# Reading the interface of a minibinder for a TetR/AcrR regulator

Our starting design is a 67-residue minibinder directed at a TetR/AcrR family transcriptional regulator from Peptostreptococcaceae. Every structure and binding outcome here is a computational prediction, not a measurement.

Target sequence: MSKWINYIIEEGNRENKLTKKQENILVAAVELISEKGYEKVSTSEIAKRAGVAEGTIFRQYKTKKDLLDAIFIPSFMRFVKPKIIKEFIFSILDKDYSTLESLVEVIVRDRYEFAKDETPLFRIIIQEIISQDYIKEEIKEIFLVDAYPVFIKLTKRLKDKNEITDVDEITFFRIIITNILGFLIPRFVLFPDLQWNDEKEINMVIQNIIKSLT

Starting binder: GELVIKIYEREKFTVILIENYDEEEGKLYLKGMIVIFKEPNGTYPVFVDPYGRVISFEEFKRIIASN

Computed backbone of the complex, before any changes:
């Protein structure tokens, strides 16, 4: 079970927000949405996977969106999102990297391991970003307030060391994120059953980013 | 448009978002951002334009003053 799903359950229990049936429903929903995509999952499938009668779900939640909005999204936004962001920002990004290559290798491999180890969560995150109906203001706050100041510092440090060209801070971020997602989305979301050579692709992502920024 | 100022305090920095309300579209647009870094050797501001570029204080003042 994902450490982030476990964290949501533990925080929900600490605040008396989740029953055992609601925990089972949450886990089942996340697993099924990751496997089949949001649109293909039914409340009947969630009930079966969770080991509850379908009528139990319908008494509380008339749609799968109502289910996700009532259980997963509040817990994810309240407990997991700040922790995922802080862990990545402060353990990976907020360090003094001496070379562009060392920074890029660490970022690319860290994000690859996240997508591999947390594939269900990664798939849901990608789906929510694309929808944009969902959390526009909260995504703006995460990017502009929590992540972007760290990218300003990273860019300045690397420019001062002559490791990157005179690139805009937003372009620096965009080049890194688009190259990473350009591999991770096909790898873990679109074509997970293709025979990937992950080490080869990781090295190519790293080299493409370095070439774009030097 | 009307300026909206939002202040976010964090452990290592404070972010000040300056947004402009466009009444025709009913939306807030980023007009500028100030990041005040809290370093062991002191604090210092960085000024950011609506396109995410780090700019001088003089250019920032011109952008904030414009319509």
């Amino acid at each position: 079970m994902s450490k982030w799903i476990n964290y949501i359950i533990e925080e929900g229990n600490r605040e008396n927000k989740l029953t055992k049936k609601q925990e089972n429903i949450l886990v089942a929903a996340v697993e099924l949405i990751s496997e089949k995509g949001y649109e293909k999952v039914s409340t009947s499938e969630i009930a079966k996977r969770a080991g509850v009668a379908e009528g139990t779900i319908f008494r509380q939640y008339k749609t799968k969106k109502d289910l996700l909005d009532a259980i997963f999204i509040p817990s994810f936004m309240r407990f997991v999102k700040p922790k995922i962001i802080k862990e990545f920002i402060f353990s990976i990004l907020d360090k003094d990297y001496s070379t562009l290559e060392s920074l890029v290798e660490v970022i690319v491999r860290d994000r690859y391991e996240f997508a591999k180890d947390e594939t269900p969560l990664f798939r849901i995150i990608i789906q929510e970003i694309i929808s944009q109906d969902y959390i526009k203001e909260e995504i703006k706050e995460i990017f502009l307030v929590d992540a972007y100041p760290v990218f300003i510092k990273l860019t300045k440090r690397l420019k001062d060391k002559n490791e990157i060209t005179d690139v805009d801070e937003i372009t620096f971020f965009r080049i890194i994120i688009t190259n990473i997602l350009g591999f991770l989305i096909p790898r873990f979301v679109l074509f997970p059953d293709l025979q990937w050579n992950d080490e080869k692709e990781i090295n190519m992502v790293i080299q493409n980013i370095i070439k774009s920024l030097t | 448009g009307e300026l909206v100022i939002k202040i976010y305090e964090r452990e290592k920095f404070t972010v000040i978002l300056i947004e402009n309300y466009d009444e025709e579209e009913g939306k807030l647009y980023l007009k500028g951002m100030i990041v005040i870094f809290k370093e062991p050797n002191g604090t210092y501001p960085v000024f950011v334009d609506p396109y995410g570029r780090v700019i001088s204080f003089e250019e920032f003042k011109r952008i904030i003053a414009s319509n």

The binder lays its strands and loops against a mostly helical surface. Its Tyr8, Phe13, Val15, Leu17, Met33, Val35 and Phe37 cover a stretch of the target from Glu141 to Lys153. The binder's Arg10, Lys12, Glu19 and Glu39 form salt bridges, while Gly52 and Val54 make backbone hydrogen bonds.

Each candidate carries one mutation in the binder and is compared with the parent sequence, meaning the best design so far.

## 1. Arginine 10 to phenylalanine

Mutating arginine 10 to phenylalanine places the candidate far below the parent sequence in predicted binding. From its loop, Arg10 forms salt bridges with the target's Glu141 and Asp146. A neutral ring cannot pair with these carboxylates, which may be why no reliable pose emerges.

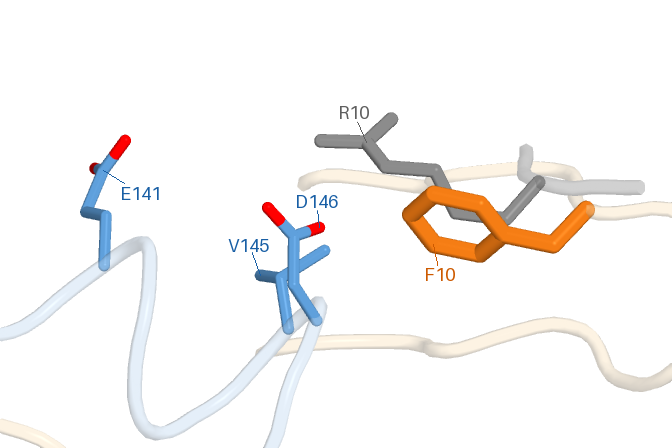
Arginine 10 (gray, the old side chain) to phenylalanine (orange, the new), with target residues Glu141, Val145 and Asp146 (blue). In every panel, a dashed line is a polar contact in that particular model; the text counts only contacts that most of the models share.

## 2. Arginine 10 to tyrosine

For arginine 10 to tyrosine, the model expects binding to fall steeply. Tyrosine's hydroxyl could donate a hydrogen bond to a carboxylate, but that apparently cannot replace a positive charge. The binder's placement is again uncertain.

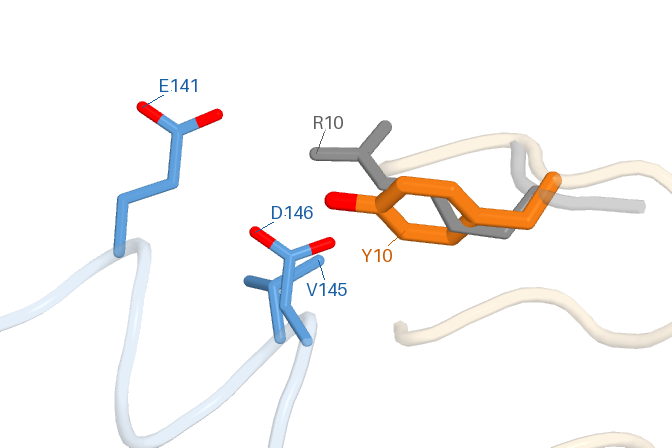
Arginine 10 to tyrosine, overlaid on the parent pose near the target's Glu141, Val145 and Asp146.

## 3. Valine 46 to methionine

When valine 46 to methionine is modeled, the complex is essentially unaffected. Val46, on the fourth strand, only grazes the target's Ile152. The longer methionine packs against both Ile152 and Lys156, but extra contact brings no clear gain, and valine stays.

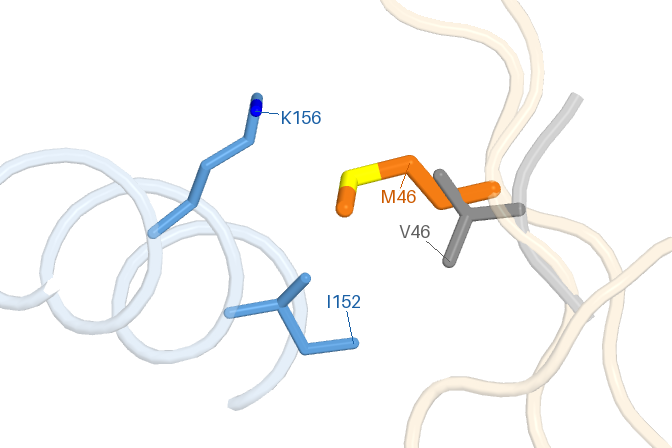
Valine 46 to methionine, with the target's Ile152 and Lys156.

## 4. Arginine 10 to asparagine

The takeaway for arginine 10 to asparagine is that predicted binding deteriorates. Asparagine is polar but short and neutral, so it cannot reproduce the salt bridges, and the pose is unreliable. The penalty is milder than with the rings, suggesting that their bulk adds to the cost of losing the charge.

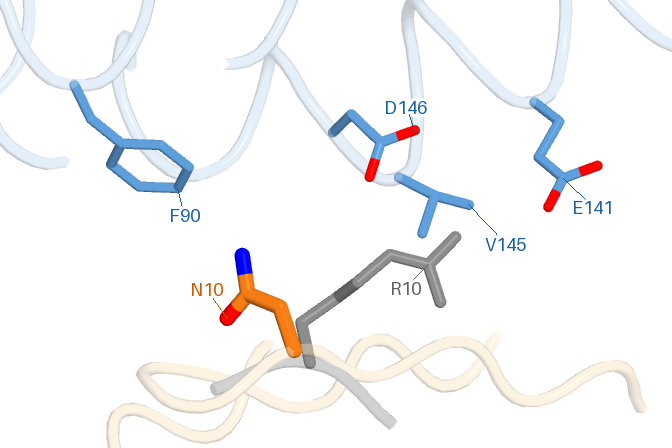
Arginine 10 to asparagine, overlaid on the parent pose near the target's Glu141, Val145 and Asp146.

## 5. Valine 54 to leucine

In the prediction, valine 54 to leucine seems not to matter for binding. Either side chain packs from this loop against the target's Ile152 and Glu169, although the backbone hydrogen bond to Glu169 disappears with leucine. The position appears to tolerate both, and we keep valine.

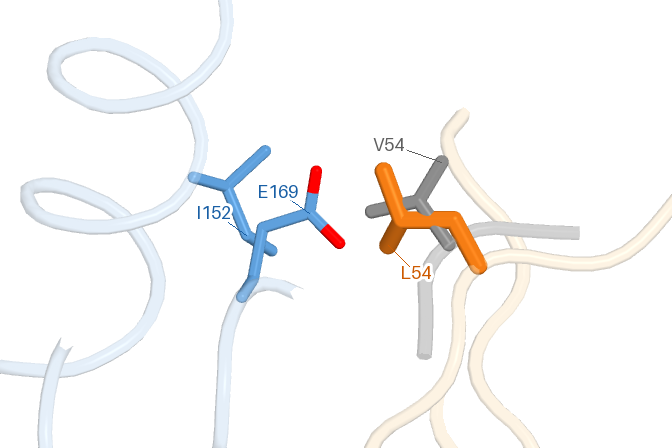
Valine 54 to leucine, with the target's Ile152 and Glu169.

## 6. Phenylalanine 37 to arginine

Phenylalanine 37 to arginine is predicted to reduce affinity relative to the parent sequence. Phe37, on the third strand, rests on the target's Pro149, Ile152 and Lys153. Arginine would bring a positive charge to nonpolar surface beside a lysine, a plausible reason that the model cannot place this candidate with confidence.

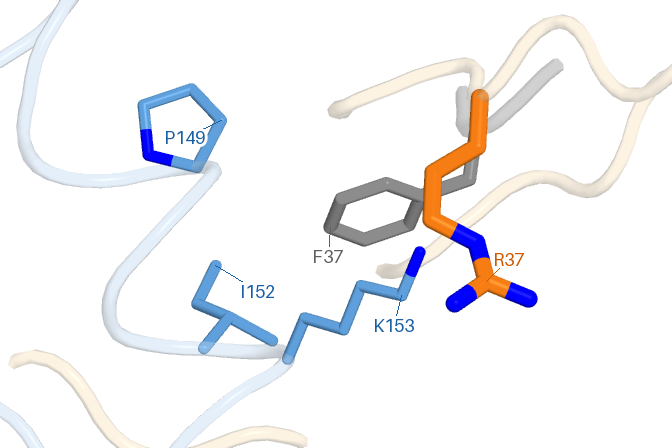
Phenylalanine 37 to arginine, with the target's Pro149, Ile152 and Lys153.

## 7. Arginine 10 to tryptophan

With arginine 10 to tryptophan, computed binding lands well below that of the parent sequence. No dependable pose is found. Like the other rings, the indole is bulky and uncharged, reinforcing the inference that the target's Glu141 and Asp146 favor a positive partner.

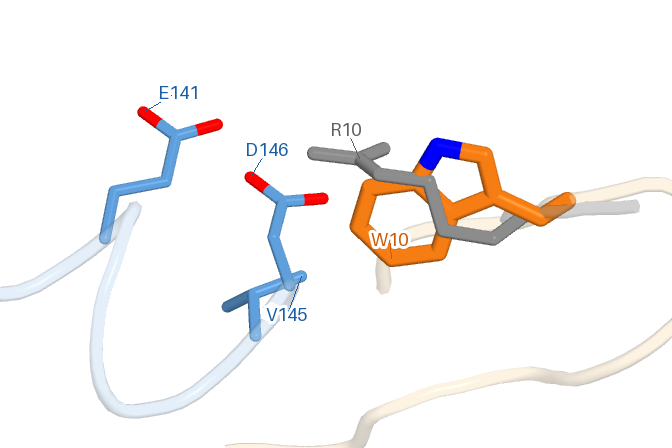
Arginine 10 to tryptophan, overlaid on the parent pose near the target's Glu141, Val145 and Asp146.

## 8. Tyrosine 51 to glutamate

For tyrosine 51 to glutamate, the model expects a large drop in binding. Tyr51 only brushes the target's Ile170, yet the pose becomes uncertain without it. So light a contact does not explain the loss. The ring may support its own loop, or the new charge may be unwelcome near the target's Asp168 and Glu169.

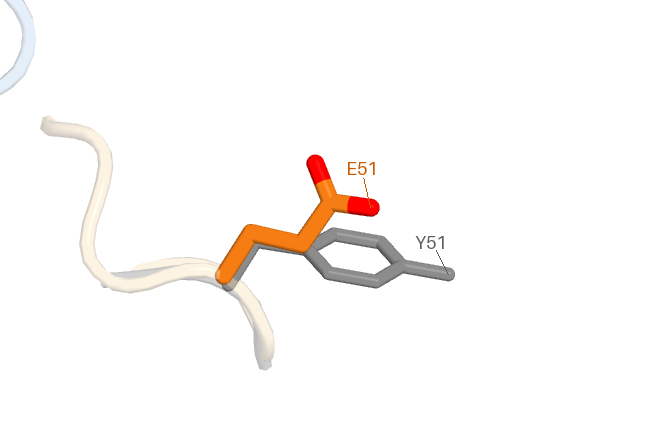
Tyrosine 51 to glutamate, overlaid on the parent pose, with no target residue close enough to draw.

## 9. Glycine 52 to leucine

When glycine 52 to leucine is modeled, the complex is strongly stabilized. Gly52 offers only a backbone hydrogen bond to the target's Tyr148. Leucine keeps that bond and packs against Phe143, Leu144, Tyr148 and Ile170, probably burying a hydrophobic patch that glycine leaves uncovered.

Elsewhere, the binder's Phe13 gains contact with the target's Phe90. The binder also loses the salt bridge from Glu19 to the target's Lys140 and the backbone bond from Val54 to Glu169. This candidate becomes the parent sequence.

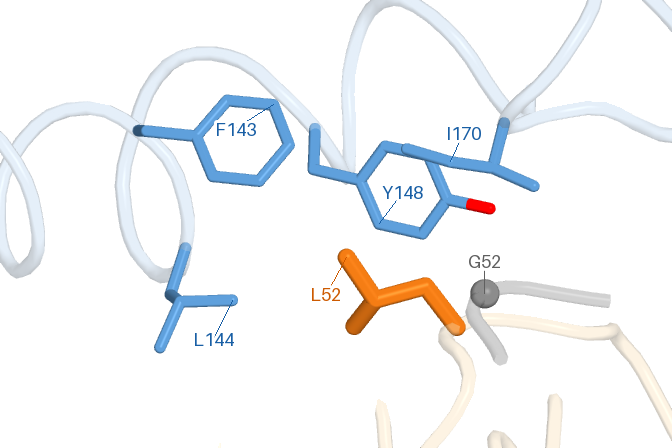
Glycine 52 to leucine, with the target's Phe143, Leu144, Tyr148 and Ile170.

## 10. Valine 48 to isoleucine

The takeaway for valine 48 to isoleucine is a sharp decline in predicted binding. Val48, on the fourth strand, lightly touches the target's Tyr148 and Ile152. With isoleucine, the binder adopts a different pose in which this residue has no consistent target contact. Perhaps there is no room for an extra carbon, though the contacts alone cannot tell us.

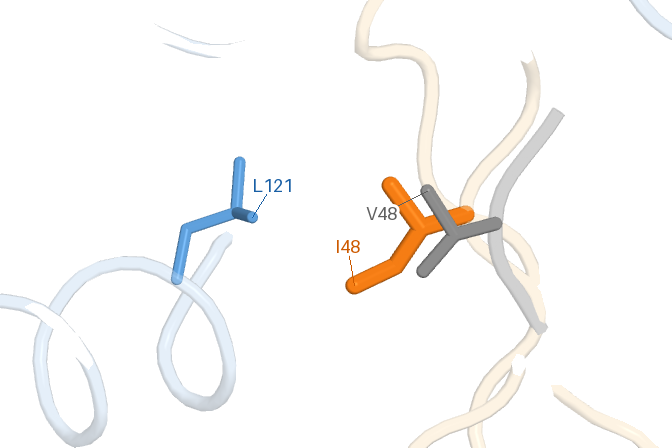
Valine 48 to isoleucine, with the parent binder overlaid on the new pose near the target's Leu121.

## 11. Phenylalanine 37 to arginine, alongside Leu52

In the current parent sequence, phenylalanine 37 to arginine seems to hurt predicted binding badly. The ring that covers the target's Pro149, Ile152 and Lys153 is removed, and again no trustworthy pose remains. Leu52 apparently cannot compensate for it.

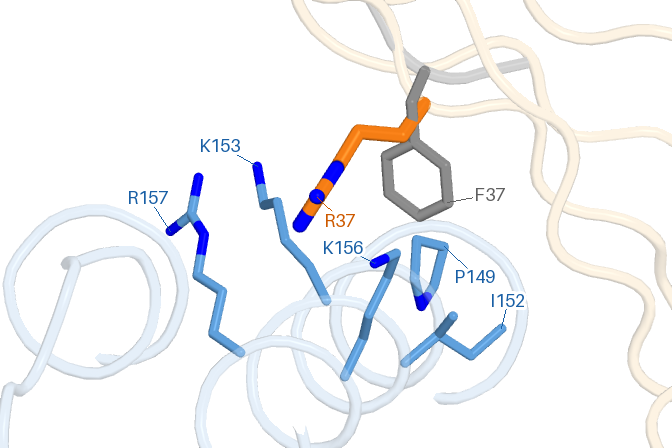
Phenylalanine 37 to arginine, overlaid on the parent pose near the target's Pro149, Ile152, Lys153, Lys156 and Arg157.

## 12. Phenylalanine 13 to leucine

Phenylalanine 13 to leucine is predicted to reduce affinity greatly. Phe13, on the second strand, packs against the target's Phe90 and Pro149, and with leucine the pose is unresolved. Since both side chains are hydrophobic, the ring's reach and flat face are probably what count.

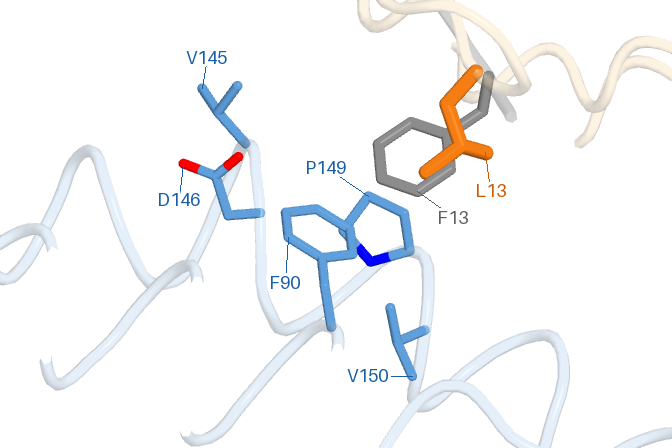
Phenylalanine 13 to leucine, overlaid on the parent pose near the target's Phe90, Pro149 and Val150.

## 13. Leucine 17 to glutamate

Leucine 17 to glutamate puts the candidate far behind the parent sequence in predicted binding. By now Leu17, on the second strand, makes only glancing contact with the target's Val145. A carboxylate could be costly beside that nonpolar surface, or could disturb the strand. With no reliable pose, we cannot distinguish these explanations.

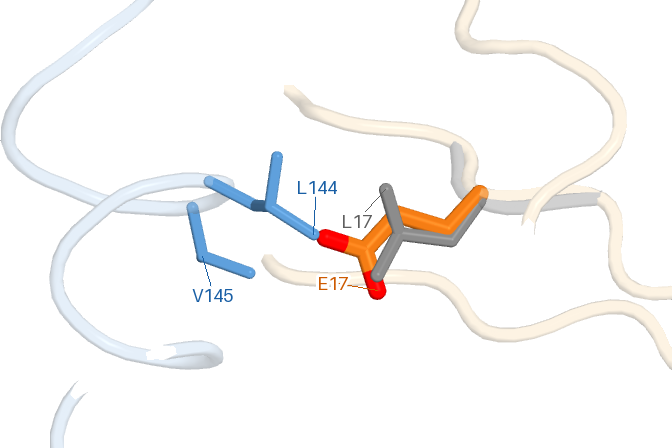
Leucine 17 to glutamate, overlaid on the parent pose near the target's Leu144 and Val145.

## 14. Lysine 12 to serine

For lysine 12 to serine, the model expects binding to rise. Lys12, in a loop, forms a salt bridge with the target's Asp94, whereas serine just skims Asp94 and Lys153. The contacts do not readily explain the gain, although removing a positive charge near Lys153 might relieve repulsion. Ser12 joins Leu52 in the parent sequence.

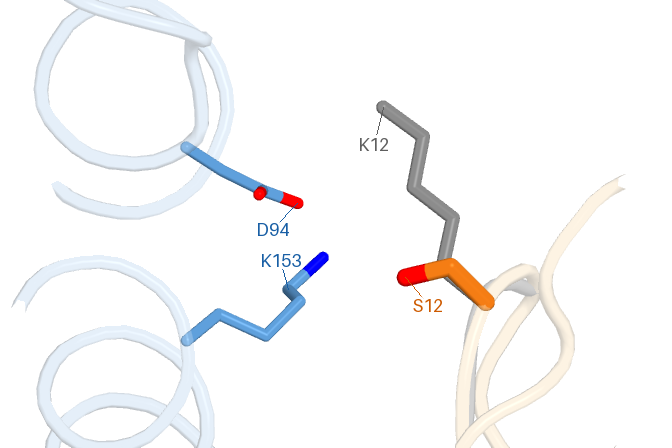
Lysine 12 to serine, with the target's Asp94 and Lys153.

## 15. Valine 15 to isoleucine

When valine 15 to isoleucine is modeled, the complex is destabilized. Val15, on the second strand, sits against the target's Val145. Isoleucine also reaches Pro149, and the binder's Tyr8 gains a hydrogen bond to Glu141. These additions do not account for the decline, but the larger side chain may crowd a snug site.

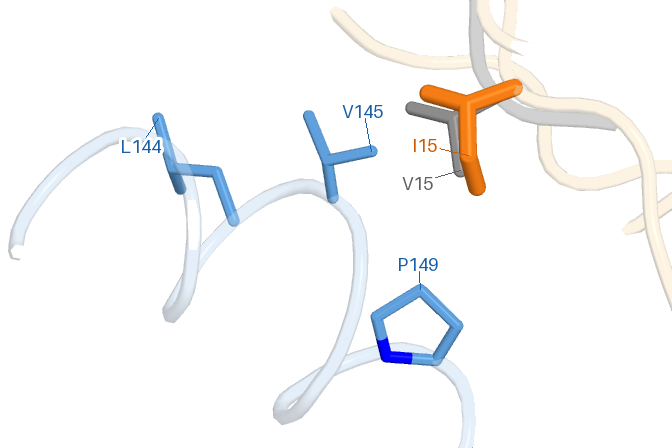
Valine 15 to isoleucine, with the target's Leu144, Val145 and Pro149.

## 16. Leucine 52 to glycine

The takeaway for leucine 52 to glycine is that predicted binding deteriorates severely. This reversal retains the backbone hydrogen bond to the target's Tyr148 but removes the packing against Phe143, Leu144, Tyr148 and Ile170. It supports crediting the leucine side chain, now with Ser12 also present.

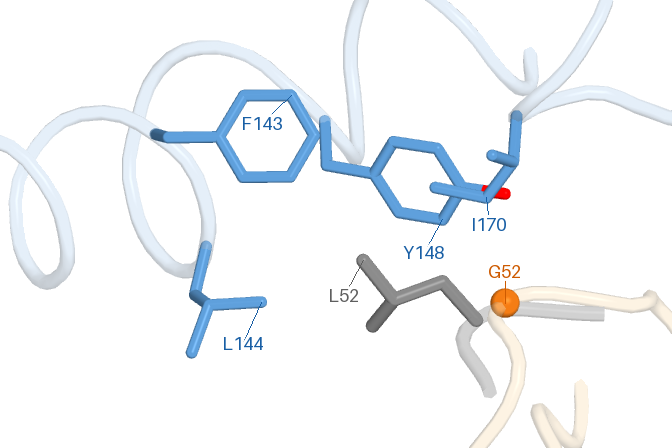
Leucine 52 to glycine, with the target's Phe143, Leu144, Tyr148 and Ile170.

## 17. Valine 15 to proline

In the model, valine 15 to proline seems very harmful to binding. Valine packs against the target's Val145, while the proline candidate has no credible pose. Proline lacks a backbone amide hydrogen and suits strands poorly, so it probably distorts this part of the binder.

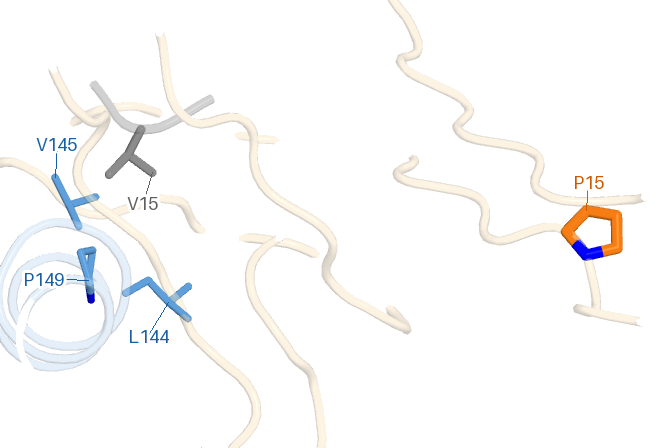
Valine 15 to proline, overlaid on the parent pose near the target's Leu144, Val145 and Pro149.

## 18. Tyrosine 8 to tryptophan

Tyrosine 8 to tryptophan is predicted to weaken affinity substantially. On the first strand, both rings pack against the target's Glu141 and Val145. Tryptophan adds a hydrogen bond to Glu141, and the binder's Val48 now packs against Tyr148. The contacts leave the loss unexplained, a reminder that more interactions need not mean a better design.

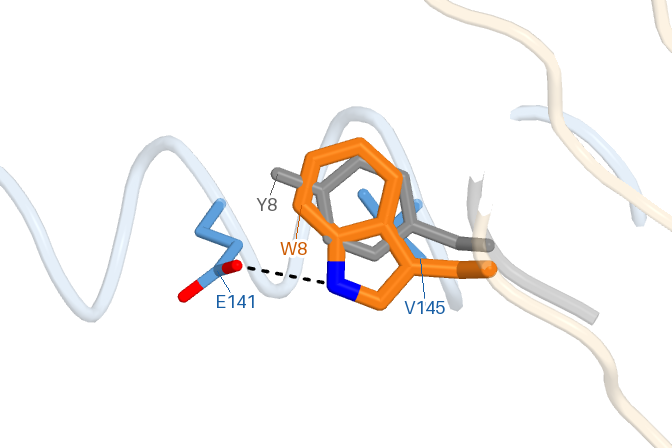
Tyrosine 8 to tryptophan, with the target's Glu141 and Val145.

## The resulting design

The best design is candidate 14, carrying glycine 52 to leucine and lysine 12 to serine. Its interface is modeled with confidence, and its predicted binding is far better than that of the starting design.

Final binder: GELVIKIYERESFTVILIENYDEEEGKLYLKGMIVIFKEPNGTYPVFVDPYLRVISFEEFKRIIASN

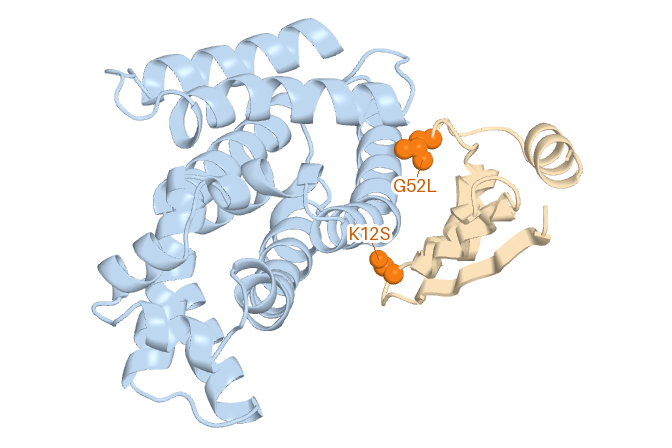
The final complex, with the target in pale blue, the binder in pale orange and the side chains that differ from the start as orange spheres.

## What this target wants from a binder

The predictions favor a hydrophobic core of contacts. Binder position 52 benefits from leucine against the target's Phe143, Leu144, Tyr148 and Ile170. Phenylalanine is preferred at 13, against Phe90, Pro149 and Val150, and at 37, against Pro149, Ile152 and Lys153. The binder's Tyr8 and Val15 cover Val145, while positions 46 and 54, beside Ile152, tolerate the somewhat larger nonpolar residues tried.

Charge is favored selectively. Binder position 10 prefers arginine, which pairs with the target's Asp146 in the final model, but position 12 does better with serine than with a salt-bridging lysine. The binder's Val35 on Pro149 and its Glu39 salt bridge to Arg157 remain untested.

The predictions argue against neutral replacements at 10, arginine at 37, glutamate at 17 or 51, proline at 15, smaller side chains at 13 or 52, and extra bulk at 8, 15 or 48. Even a residue that makes little contact with this target can be costly to change.